The target was the CATRA-Associated Small Protein domain-containing protein from Lentzea.

Target sequence: MVTIDPELVRDVAEKIQWFVDGRRTPNVWQRFDSALTAVGAAHGANDAAAMEQVLYELELLSRRVAEKQGQESAEEPPPKVRDRANELVHTLLPDDEQDE

Starting minibinder sequence: GTLTIYIFKNGKLIKTFEEEYEEDEEDEEEELRRVRRRLFRLVLDFLEENVDEDDELEIIVELNGKELKSKKFSGEEDIIEEALLYLFQ

Predicted starting complex, target first:
Amino acid sequence: MVTIDPELVRDVAEKIQWFVDGRRTPNVWQRFDSALTAVGAAHGANDAAAMEQVLYELELLSRRVAEKQGQESAEEPPPKVRDRANELVHTLLPDDEQDE
Amino acid sequence: GTLTIYIFKNGKLIKTFEEEYEEDEEDEEEELRRVRRRLFRLVLDFLEENVDEDDELEIIVELNGKELKSKKFSGEEDIIEEALLYLFQ
């Protein structure tokens, strides 16, 4: 059984942190929230291919955010999304900060 | 092993990405995933800087010298995203 590459997991966690630390439209937050669910599922199943796919989706979503700058509806993350994102990051990156 | 991506803009080759990977059973799959992740970022950054919405984009992918896939993109709402989805999904 192949375990998920720790570098891949760290990249996903870092992208999540980057996302939650910004202002996005409600549509972007909805898509981000769906991605968080997919990350949790991939991690729980130890599914490297699913985790890689979610990373690509997050990267593409990040691109759309940059391209759509200037929309007036940008908001802080909904509290539920922020809580889920923070909890997931702690799950993905246990207390060993040296690996970062 | 060698993964190669050729990028053509309006019929002209503007970039070639080439990455080596180790060919053994377990390391090969993980190495290819790492190579794909690195290439995704490099290709995205390159296309963002070099390709406009009205350009025609052609992508050709080779693995170990053999063409795996190729496609042209033009006239689409977001040709960069379409190309990246094609390459990496």
């Amino acid at each position: 059984m192949v375990t998920i590459d720790p570098e891949l997991v760290r990249d996903v966690a870092e992208k999540i942190q980057w996302f939650v630390d910004g202002r996005r439209t409600p549509n972007v937050w909805q898509r981000f929230d769906s991605a968080l669910t997919a990350v949790g599922a991939a991690h729980g199943a130890n599914d490297a291919a699913a985790m890689e796919q979610v990373l690509y989706e997050l990267e593409l979503l990040s691109r759309r955010v940059a391209e759509k700058q200037g929309q007036e509806s940008a908001e802080e993350p909904p509290p539920k999304v922020r809580d889920r994102a923070n909890e997931l990051v702690h799950t993905l990156l246990p207390d060993d900060e040296q690996d970062e | 092993g060698t993964l190669t991506i050729y990028i053509f803009k309006n019929g002209k080759l503007i970039k070639t990405f080439e990455e080596e990977y180790e060919e053994d059973e377990e390391d090969e799959e993980e190495e290819l995933r790492r190579v794909r992740r690195r290439l995704f970022r490099l290709v995205l950054d390159f296309l963002e800087e070099n390709v406009d919405e009205d350009d025609e984009l052609e992508i050709i992918v080779e693995l170990n010298g053999k063409e795996l896939k190729s496609k042209k993109f033009s006239g689409e709402e977001d040709i960069i995203e379409e190309a990246l989805l094609y390459l990496f999904q």

Every structure and binding effect described here was computed rather than measured.

The first candidate carried two mutations in the binder's first helix: tyrosine in place of Phe40 and lysine in place of Arg41. Phe40 had rested against the target's Tyr56, Glu59 and Leu60, while Arg41 formed a salt bridge with that same glutamate. Predicted binding was weaker than for the starting design. No reliable bound structure emerged, so the cause was uncertain, though even conservative swaps change a side chain's polarity or reach.

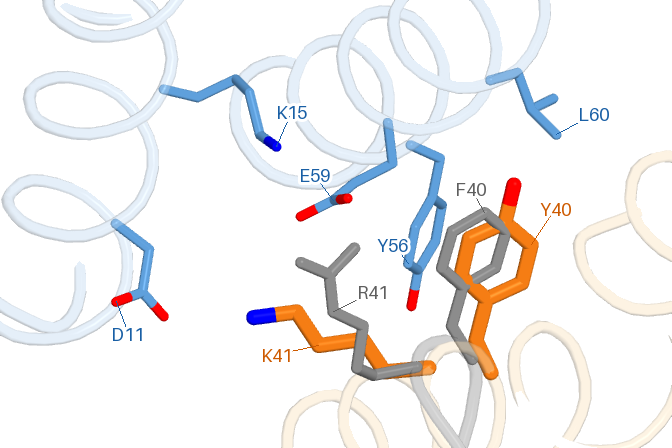
Tyrosine in place of Phe40 and lysine in place of Arg41, overlaid on the starting pose, with old side chains gray, new ones orange and target residues, including Tyr56, Glu59 and Leu60, blue. In every panel, a dashed line is a polar contact in that particular model; the text goes by what most predictions agree on, which may be fewer bonds.

Next came glycine in place of Arg36, a first-helix residue that formed a salt bridge with the target's Glu52. This candidate ranked worse than the start and could not be placed on the target with confidence. The starting interface may have depended on that charge pair, which glycine cannot supply.

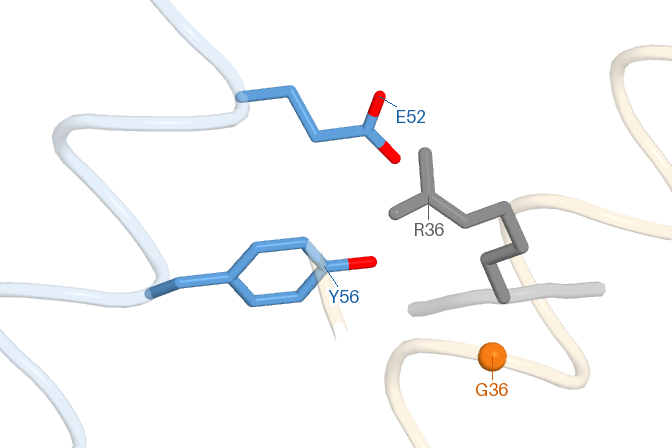
Glycine in place of Arg36, beside the target's Glu52 and Tyr56.

On the same helix, glycine in place of Arg34 was combined with glutamate in place of Leu44. Arg34 had paired with the target's Asp5, and Leu44 just grazed the target's Arg63. The result was a predicted loss, leaving the starting design as the current lead. The binding geometry was uncertain, but removing a positive charge while adding a negative one plausibly suited this largely acidic site poorly.

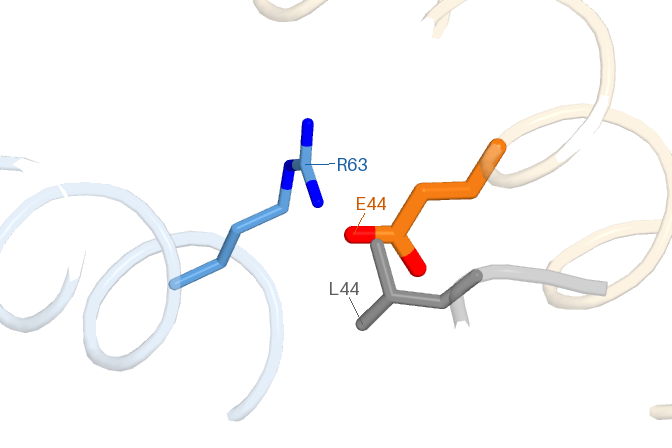
Glutamate in place of Leu44, near the target's Arg63.

Another candidate put leucine in place of Ile59 in the binder's third strand and proline in place of Glu77 in its second helix. Neither original residue had steady contact with the target. The candidate was predicted to bind more tightly and became the current lead, carrying both mutations forward.

The new residues also stayed off the target, but contacts shifted elsewhere. The binder's Leu44, Leu85 and Asp45 now engaged the target's Leu60, Tyr56 and Arg63, respectively. The binder's Asp78 lost both its salt bridge to the target's Arg63 and its proximity to the like-charged Glu67. A small adjustment of the helices might explain the gain, though neither mutation could be credited alone.

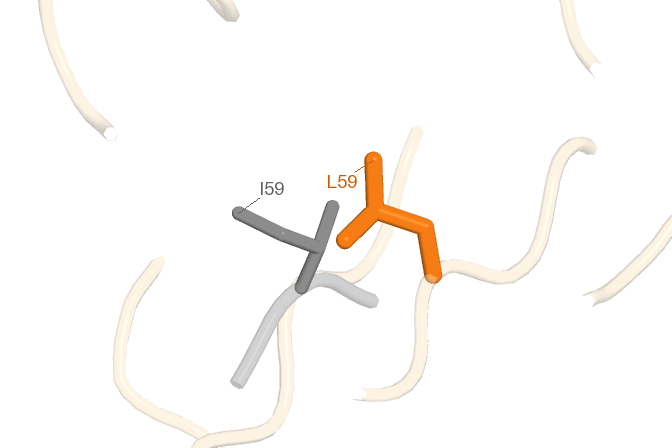
Leucine in place of the binder's Ile59, with no target residue close enough to show.

Leucine in place of Phe40 was then paired with isoleucine in place of Leu44. In the current lead, Phe40 covered the target's Tyr56, Glu59 and Leu60, and Leu44 lay against the target's Leu60 and Arg63. Predicted binding was far weaker, with no dependable pose to inspect. Both replacements were hydrophobic, suggesting that size and shape mattered too: leucine lacks a broad ring, and isoleucine branches close to the backbone.

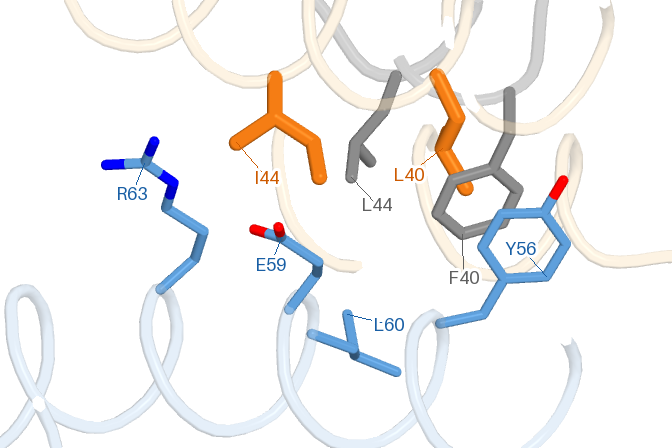
Leucine in place of Phe40 and isoleucine in place of Leu44, with the target's Tyr56, Glu59, Leu60 and Arg63.

The following candidate had asparagine in place of both Arg41, which had packed and paired with the target's Glu59, and Phe88, which reached from the second helix to the target's Tyr56. It ranked far worse. Its placement was unresolved, but a short, polar asparagine would probably replace neither arginine's charged reach nor phenylalanine's aromatic surface.

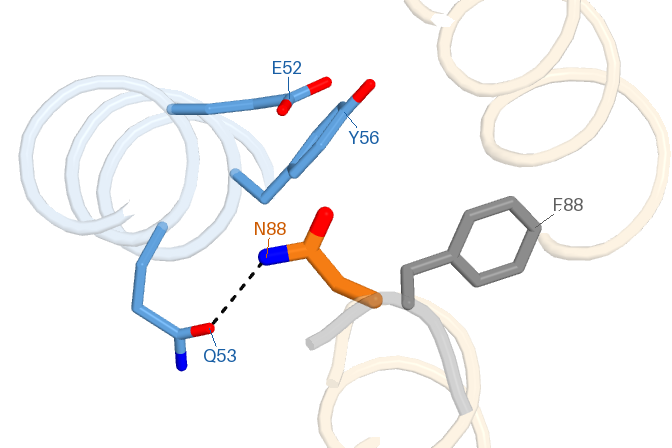
Asparagine in place of Phe88, near the target's Glu52, Gln53 and Tyr56.

Tyrosine in place of Leu44 came together with threonine in place of Leu85. Leu44 had contacted the target's Leu60 and Arg63, while Leu85, on the second helix, nestled against the target's Tyr56, Glu57 and Leu60. The pair was predicted to be deleterious. Tyrosine kept only the Arg63 contact, threonine merely brushed Leu60, and the binder's Asp45 lost its salt bridge. Neighboring residues picked up contacts, apparently too little to make up for the leucines.

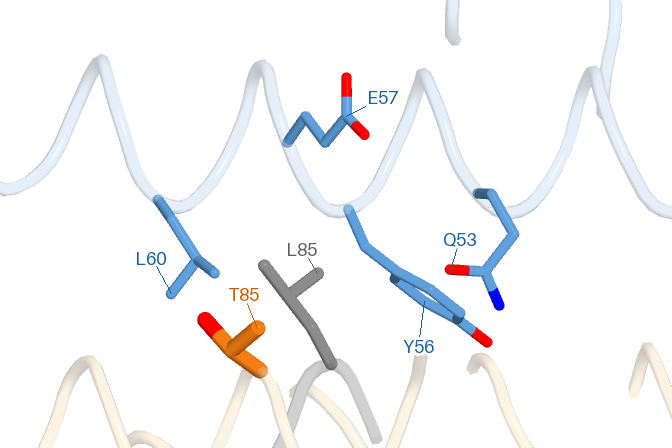
Threonine in place of Leu85, facing the target's Gln53, Tyr56, Glu57 and Leu60.

The next mutations were methionine in place of Glu30, in the first helix, and glutamate in place of the binder's Leu63, in the third strand. Glu30 had lightly touched the target's Asp5, whereas Leu63 had no lasting target contact. Predicted binding was stronger, and both mutations entered the current lead.

Met30 settled against the target's Asp5, and the binder's Arg37 gained a salt bridge to the target's Glu52. The new glutamate stayed out of the interface. Removing a negative charge beside an aspartate was a plausible benefit, although the strand mutation could also have contributed.

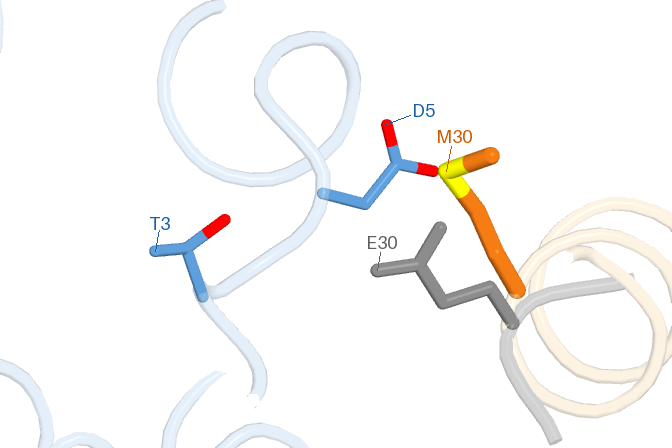
Methionine in place of Glu30, beside the target's Thr3 and Asp5.

Tyrosine in place of Arg37 and methionine in place of Arg41 followed. From the first helix, Arg37 had bridged to the target's Asp5, Glu7 and Glu52 and leaned on its Leu8 and Tyr56; Arg41 lay against the target's Glu59. This combination ranked worse. Tyrosine packed against the target's Leu55, Tyr56 and Glu59 and hydrogen-bonded to that glutamate, which methionine also touched. These contacts seemingly could not replace a positive charge among acidic neighbors.

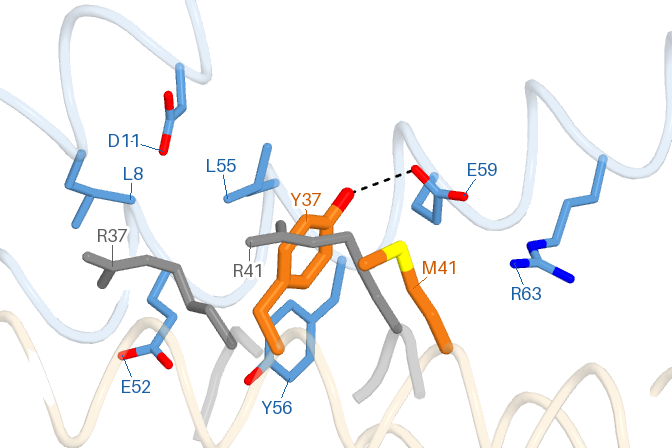
Tyrosine in place of Arg37 and methionine in place of Arg41, with target residues including Leu8, Glu52, Leu55, Tyr56 and Glu59.

One candidate placed tryptophan in place of Phe40 and proline in place of Leu85, changing residues that both rested on the target's Tyr56 and Leu60. It was predicted to bind more weakly. Tryptophan retained phenylalanine's partners, but proline made no steady contact, and the binder's Phe88 came away from Tyr56. Proline may have distorted the second helix, though a cost from tryptophan could not be excluded.

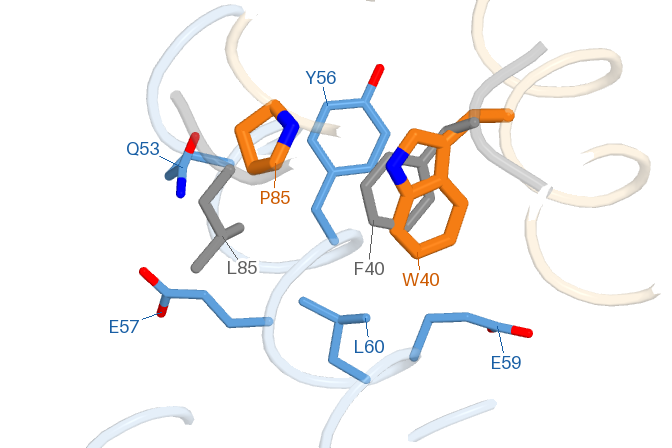
Tryptophan in place of Phe40 and proline in place of Leu85, with target residues including Tyr56, Glu57, Glu59 and Leu60.

Isoleucine in place of Leu44 was tried with tryptophan in place of Leu85. Both leucines had pressed against the target's Leu60. The predicted loss was large. Tryptophan still reached the target's Tyr56, Glu57 and Leu60, whereas isoleucine held the target's Arg63 but lost Leu60. Both candidates with this isoleucine had fared badly, casting suspicion on its shape without isolating its effect.

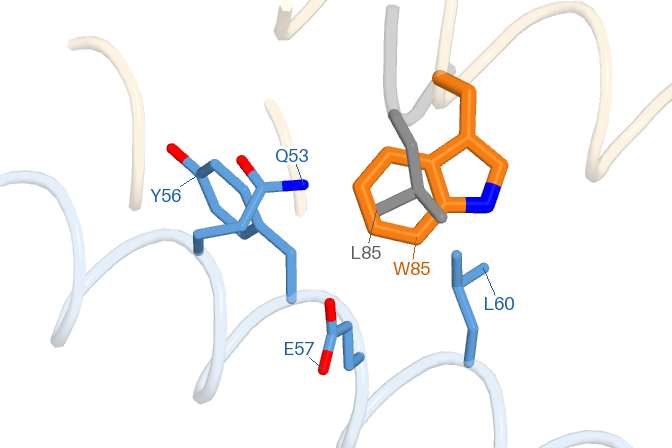
Tryptophan in place of Leu85, beside the target's Gln53, Tyr56, Glu57 and Leu60.

In the second helix, serine in place of Leu85 and leucine in place of Phe88 altered residues that shared the target's Tyr56. Predicted binding weakened. Serine only skimmed the target's Leu60, the new leucine scarcely reached Tyr56, and the binder's Leu44 slipped off Leu60. The smaller side chains probably left this hydrophobic patch poorly covered.

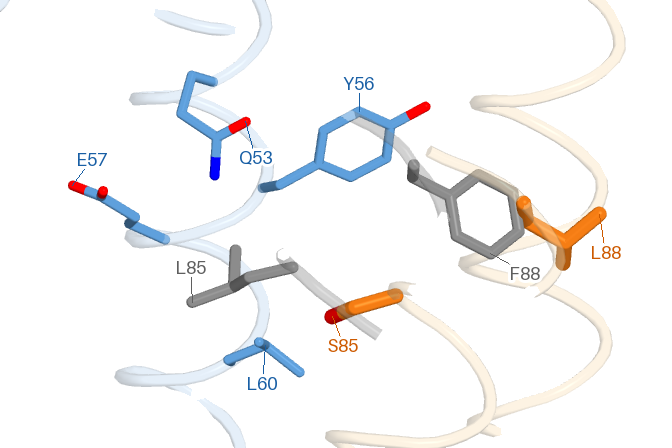
Serine in place of Leu85 and leucine in place of Phe88, with the target's Gln53, Tyr56, Glu57 and Leu60.

Glutamate in place of Met30 then restored a starting residue, alongside lysine in place of Arg36. Met30 had sat against the target's Asp5, and Arg36 by now only grazed the target's Glu52 and Tyr56. The candidate ranked far worse. Glutamate brought negative charge close to Asp5, lysine brushed Tyr56, and the binder's Arg34 and Arg37 lost interactions with the target's Glu7. Repulsion may have unsettled this end of the interface.

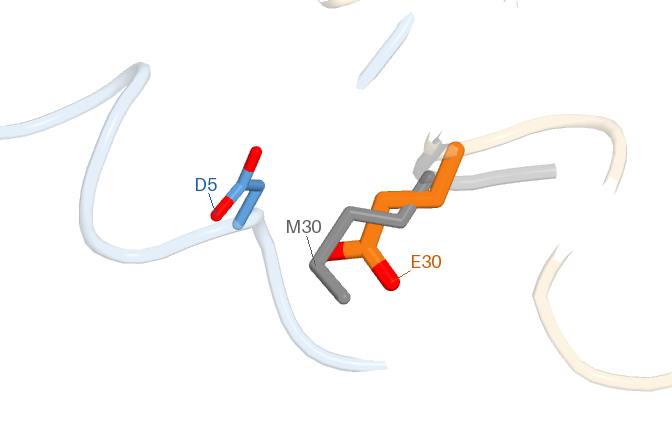
Glutamate in place of Met30, next to the target's Asp5.

Lysine in place of Arg34 was tested with asparagine in place of Arg41. Arg34 had formed salt bridges with the target's Asp5 and Glu7, while Arg41 contacted the target's Glu59. Together the mutations were predicted to be deleterious. Lysine paired only with Glu7, and asparagine hardly reached the target. The binder's Arg37 also lost its bridges to Asp5 and Glu7, although its neighbor Arg33 gained one to Asp5. Arginine's broad charged tip may have been better at linking several acids.

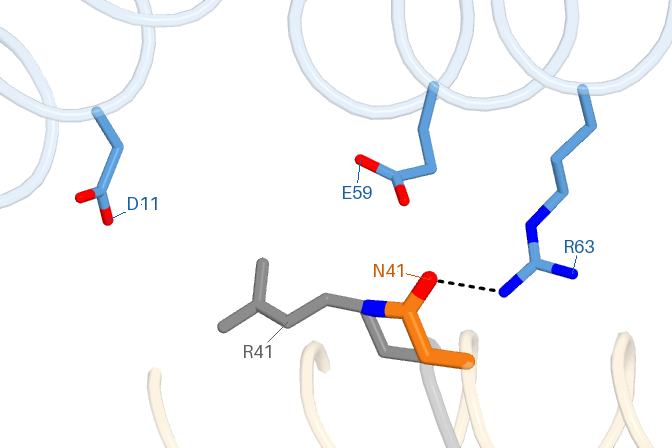
Asparagine in place of Arg41, near the target's Asp11, Glu59 and Arg63.

A single mutation put glycine in place of Asp78, a second-helix residue then paired with the target's Arg64. Predicted binding was weaker. Glycine had no stable target contact, and nothing else shifted, making the missing salt bridge the likeliest cause, perhaps with some added helix flexibility.

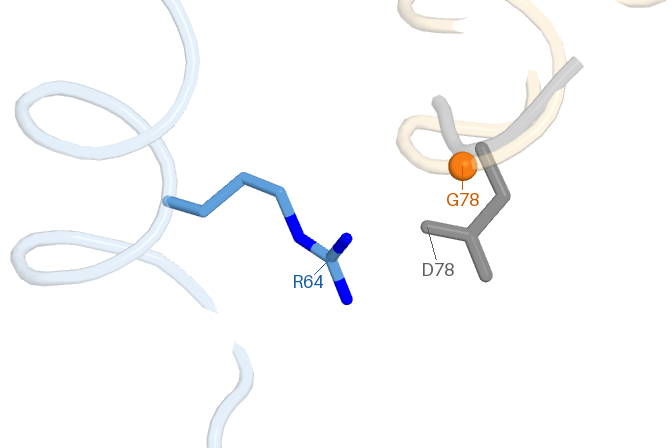
Glycine in place of Asp78, opposite the target's Arg64.

Isoleucine in place of Thr16, a second-strand residue with no regular target contact, accompanied glutamate in place of Met30, which had rested on the target's Asp5. This candidate ranked worse. Isoleucine stayed off the target, glutamate pressed against the like-charged Asp5, and the binder's Arg37 let go of the target's Glu52. A loss with a different companion mutation strengthened the case against an acid at position 30.

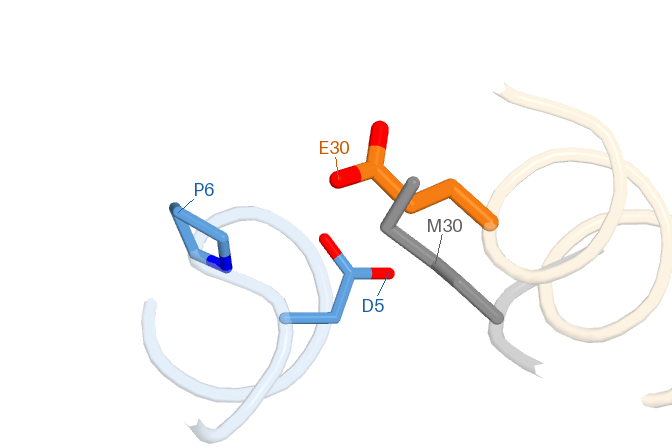
Glutamate in place of Met30, with the target's Asp5 and Pro6.

Glutamate in place of Leu85 was tried alone, changing the side chain that lay across the target's Tyr56, Glu57 and Leu60. The candidate was predicted to bind far more weakly. Glutamate made only glancing contact with Leu60, the binder's Leu44 left that residue too, and salt bridges rearranged elsewhere. A negative charge was probably a poor match for a hydrophobic patch bordered by acids.

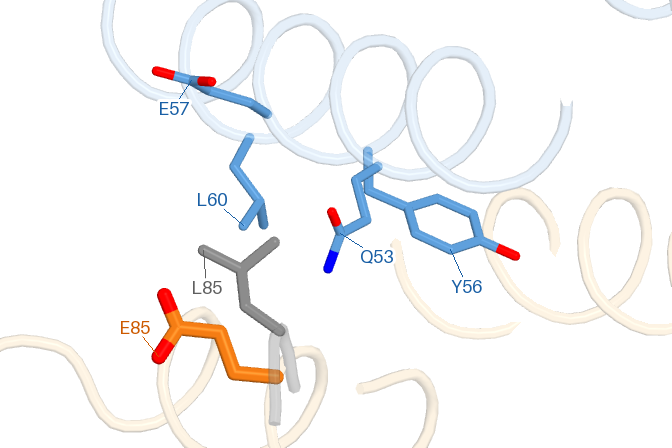
Glutamate in place of Leu85, facing the target's Gln53, Tyr56, Glu57 and Leu60.

Glycine in place of Arg36 came up again, now in a current lead where the arginine lightly touched the target's Glu52 and Tyr56. It brought a predicted gain and was carried forward. Glycine just brushed Tyr56 and nothing changed elsewhere, so the contacts did not explain the improvement. The contrast with the earlier attempt did suggest a role for context: this time, Arg36 had no salt bridge to lose.

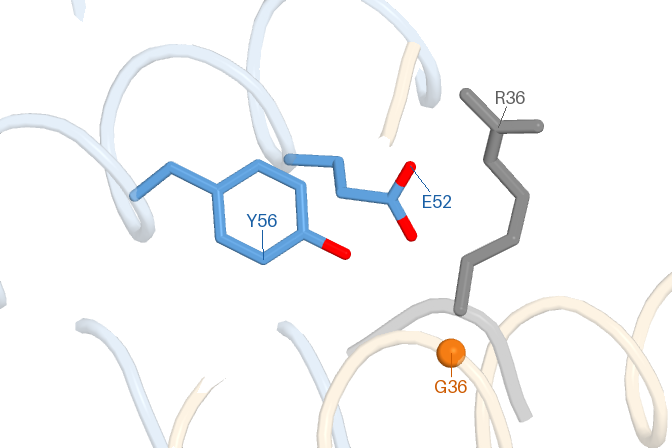
Glycine in place of Arg36, with the target's Glu52 and Tyr56.

Glutamate in place of the binder's Lys15, in the second strand, was combined with arginine in place of Leu32, in the first helix. Neither original residue consistently touched the target. The pair was predicted to be roughly neutral and was not kept. The replacements also lacked steady contacts, which probably limited their effect, while the target's Glu59 traded packing with the binder's Phe40 for a salt bridge with its Arg41.

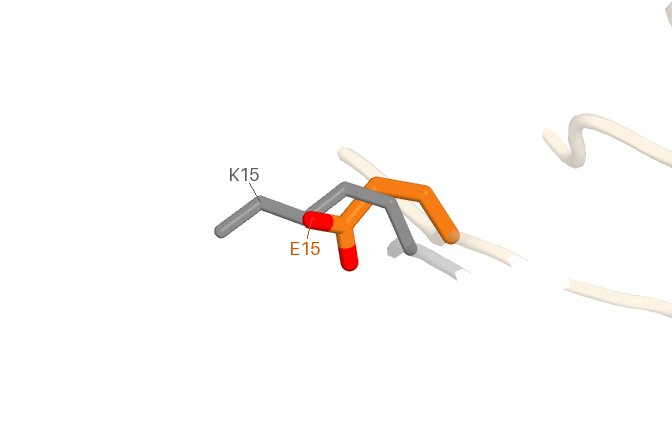
Glutamate in place of the binder's Lys15, with no target residue near enough to show.

The best design overall ranked far better than the start and had a confidently predicted interface. It carried methionine in place of Glu30, glycine in place of Arg36, leucine in place of Ile59, glutamate in place of Leu63 and proline in place of Glu77.

Final sequence: GTLTIYIFKNGKLIKTFEEEYEEDEEDEEMELRRVGRRLFRLVLDFLEENVDEDDELELIVEENGKELKSKKFSGEPDIIEEALLYLFQ

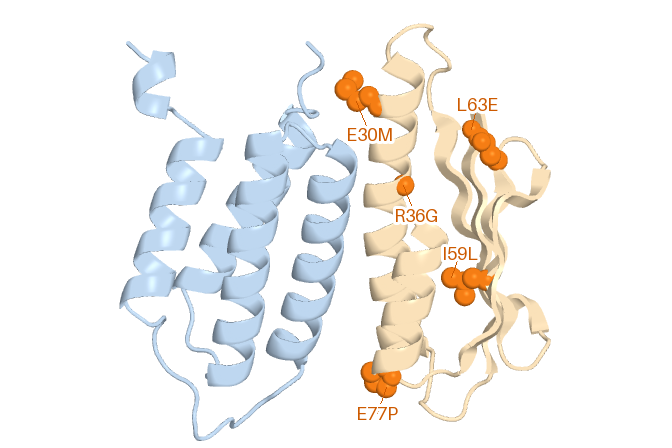
The final complex, with the target pale blue, the binder pale orange and side chains that differ from the start shown as orange spheres.

For this target, the predictions favored a well-fitted hydrophobic center with complementary charges on either side. Over the target's Tyr56 and Leu60, that meant phenylalanines at binder positions 40 and 88 and leucines at 44 and 85. Toward the target's acidic Asp5, Glu7, Glu52 and Glu59, they favored keeping arginines at 34, 37 and 41, with an uncharged methionine at 30. Toward the target's Arg63 and Arg64, the best design presented Asp45, Glu48, Asp78 and Glu81, of which only Asp78 was tested.

The predictions argued against acids at binder positions 30 and 85, against smaller, polar or beta-branched residues in the hydrophobic center, and against removing an engaged salt bridge, though much of this evidence came from paired mutations. They favored preserving the central side chains and making changes around them, judging each by the contacts it had in the design at hand.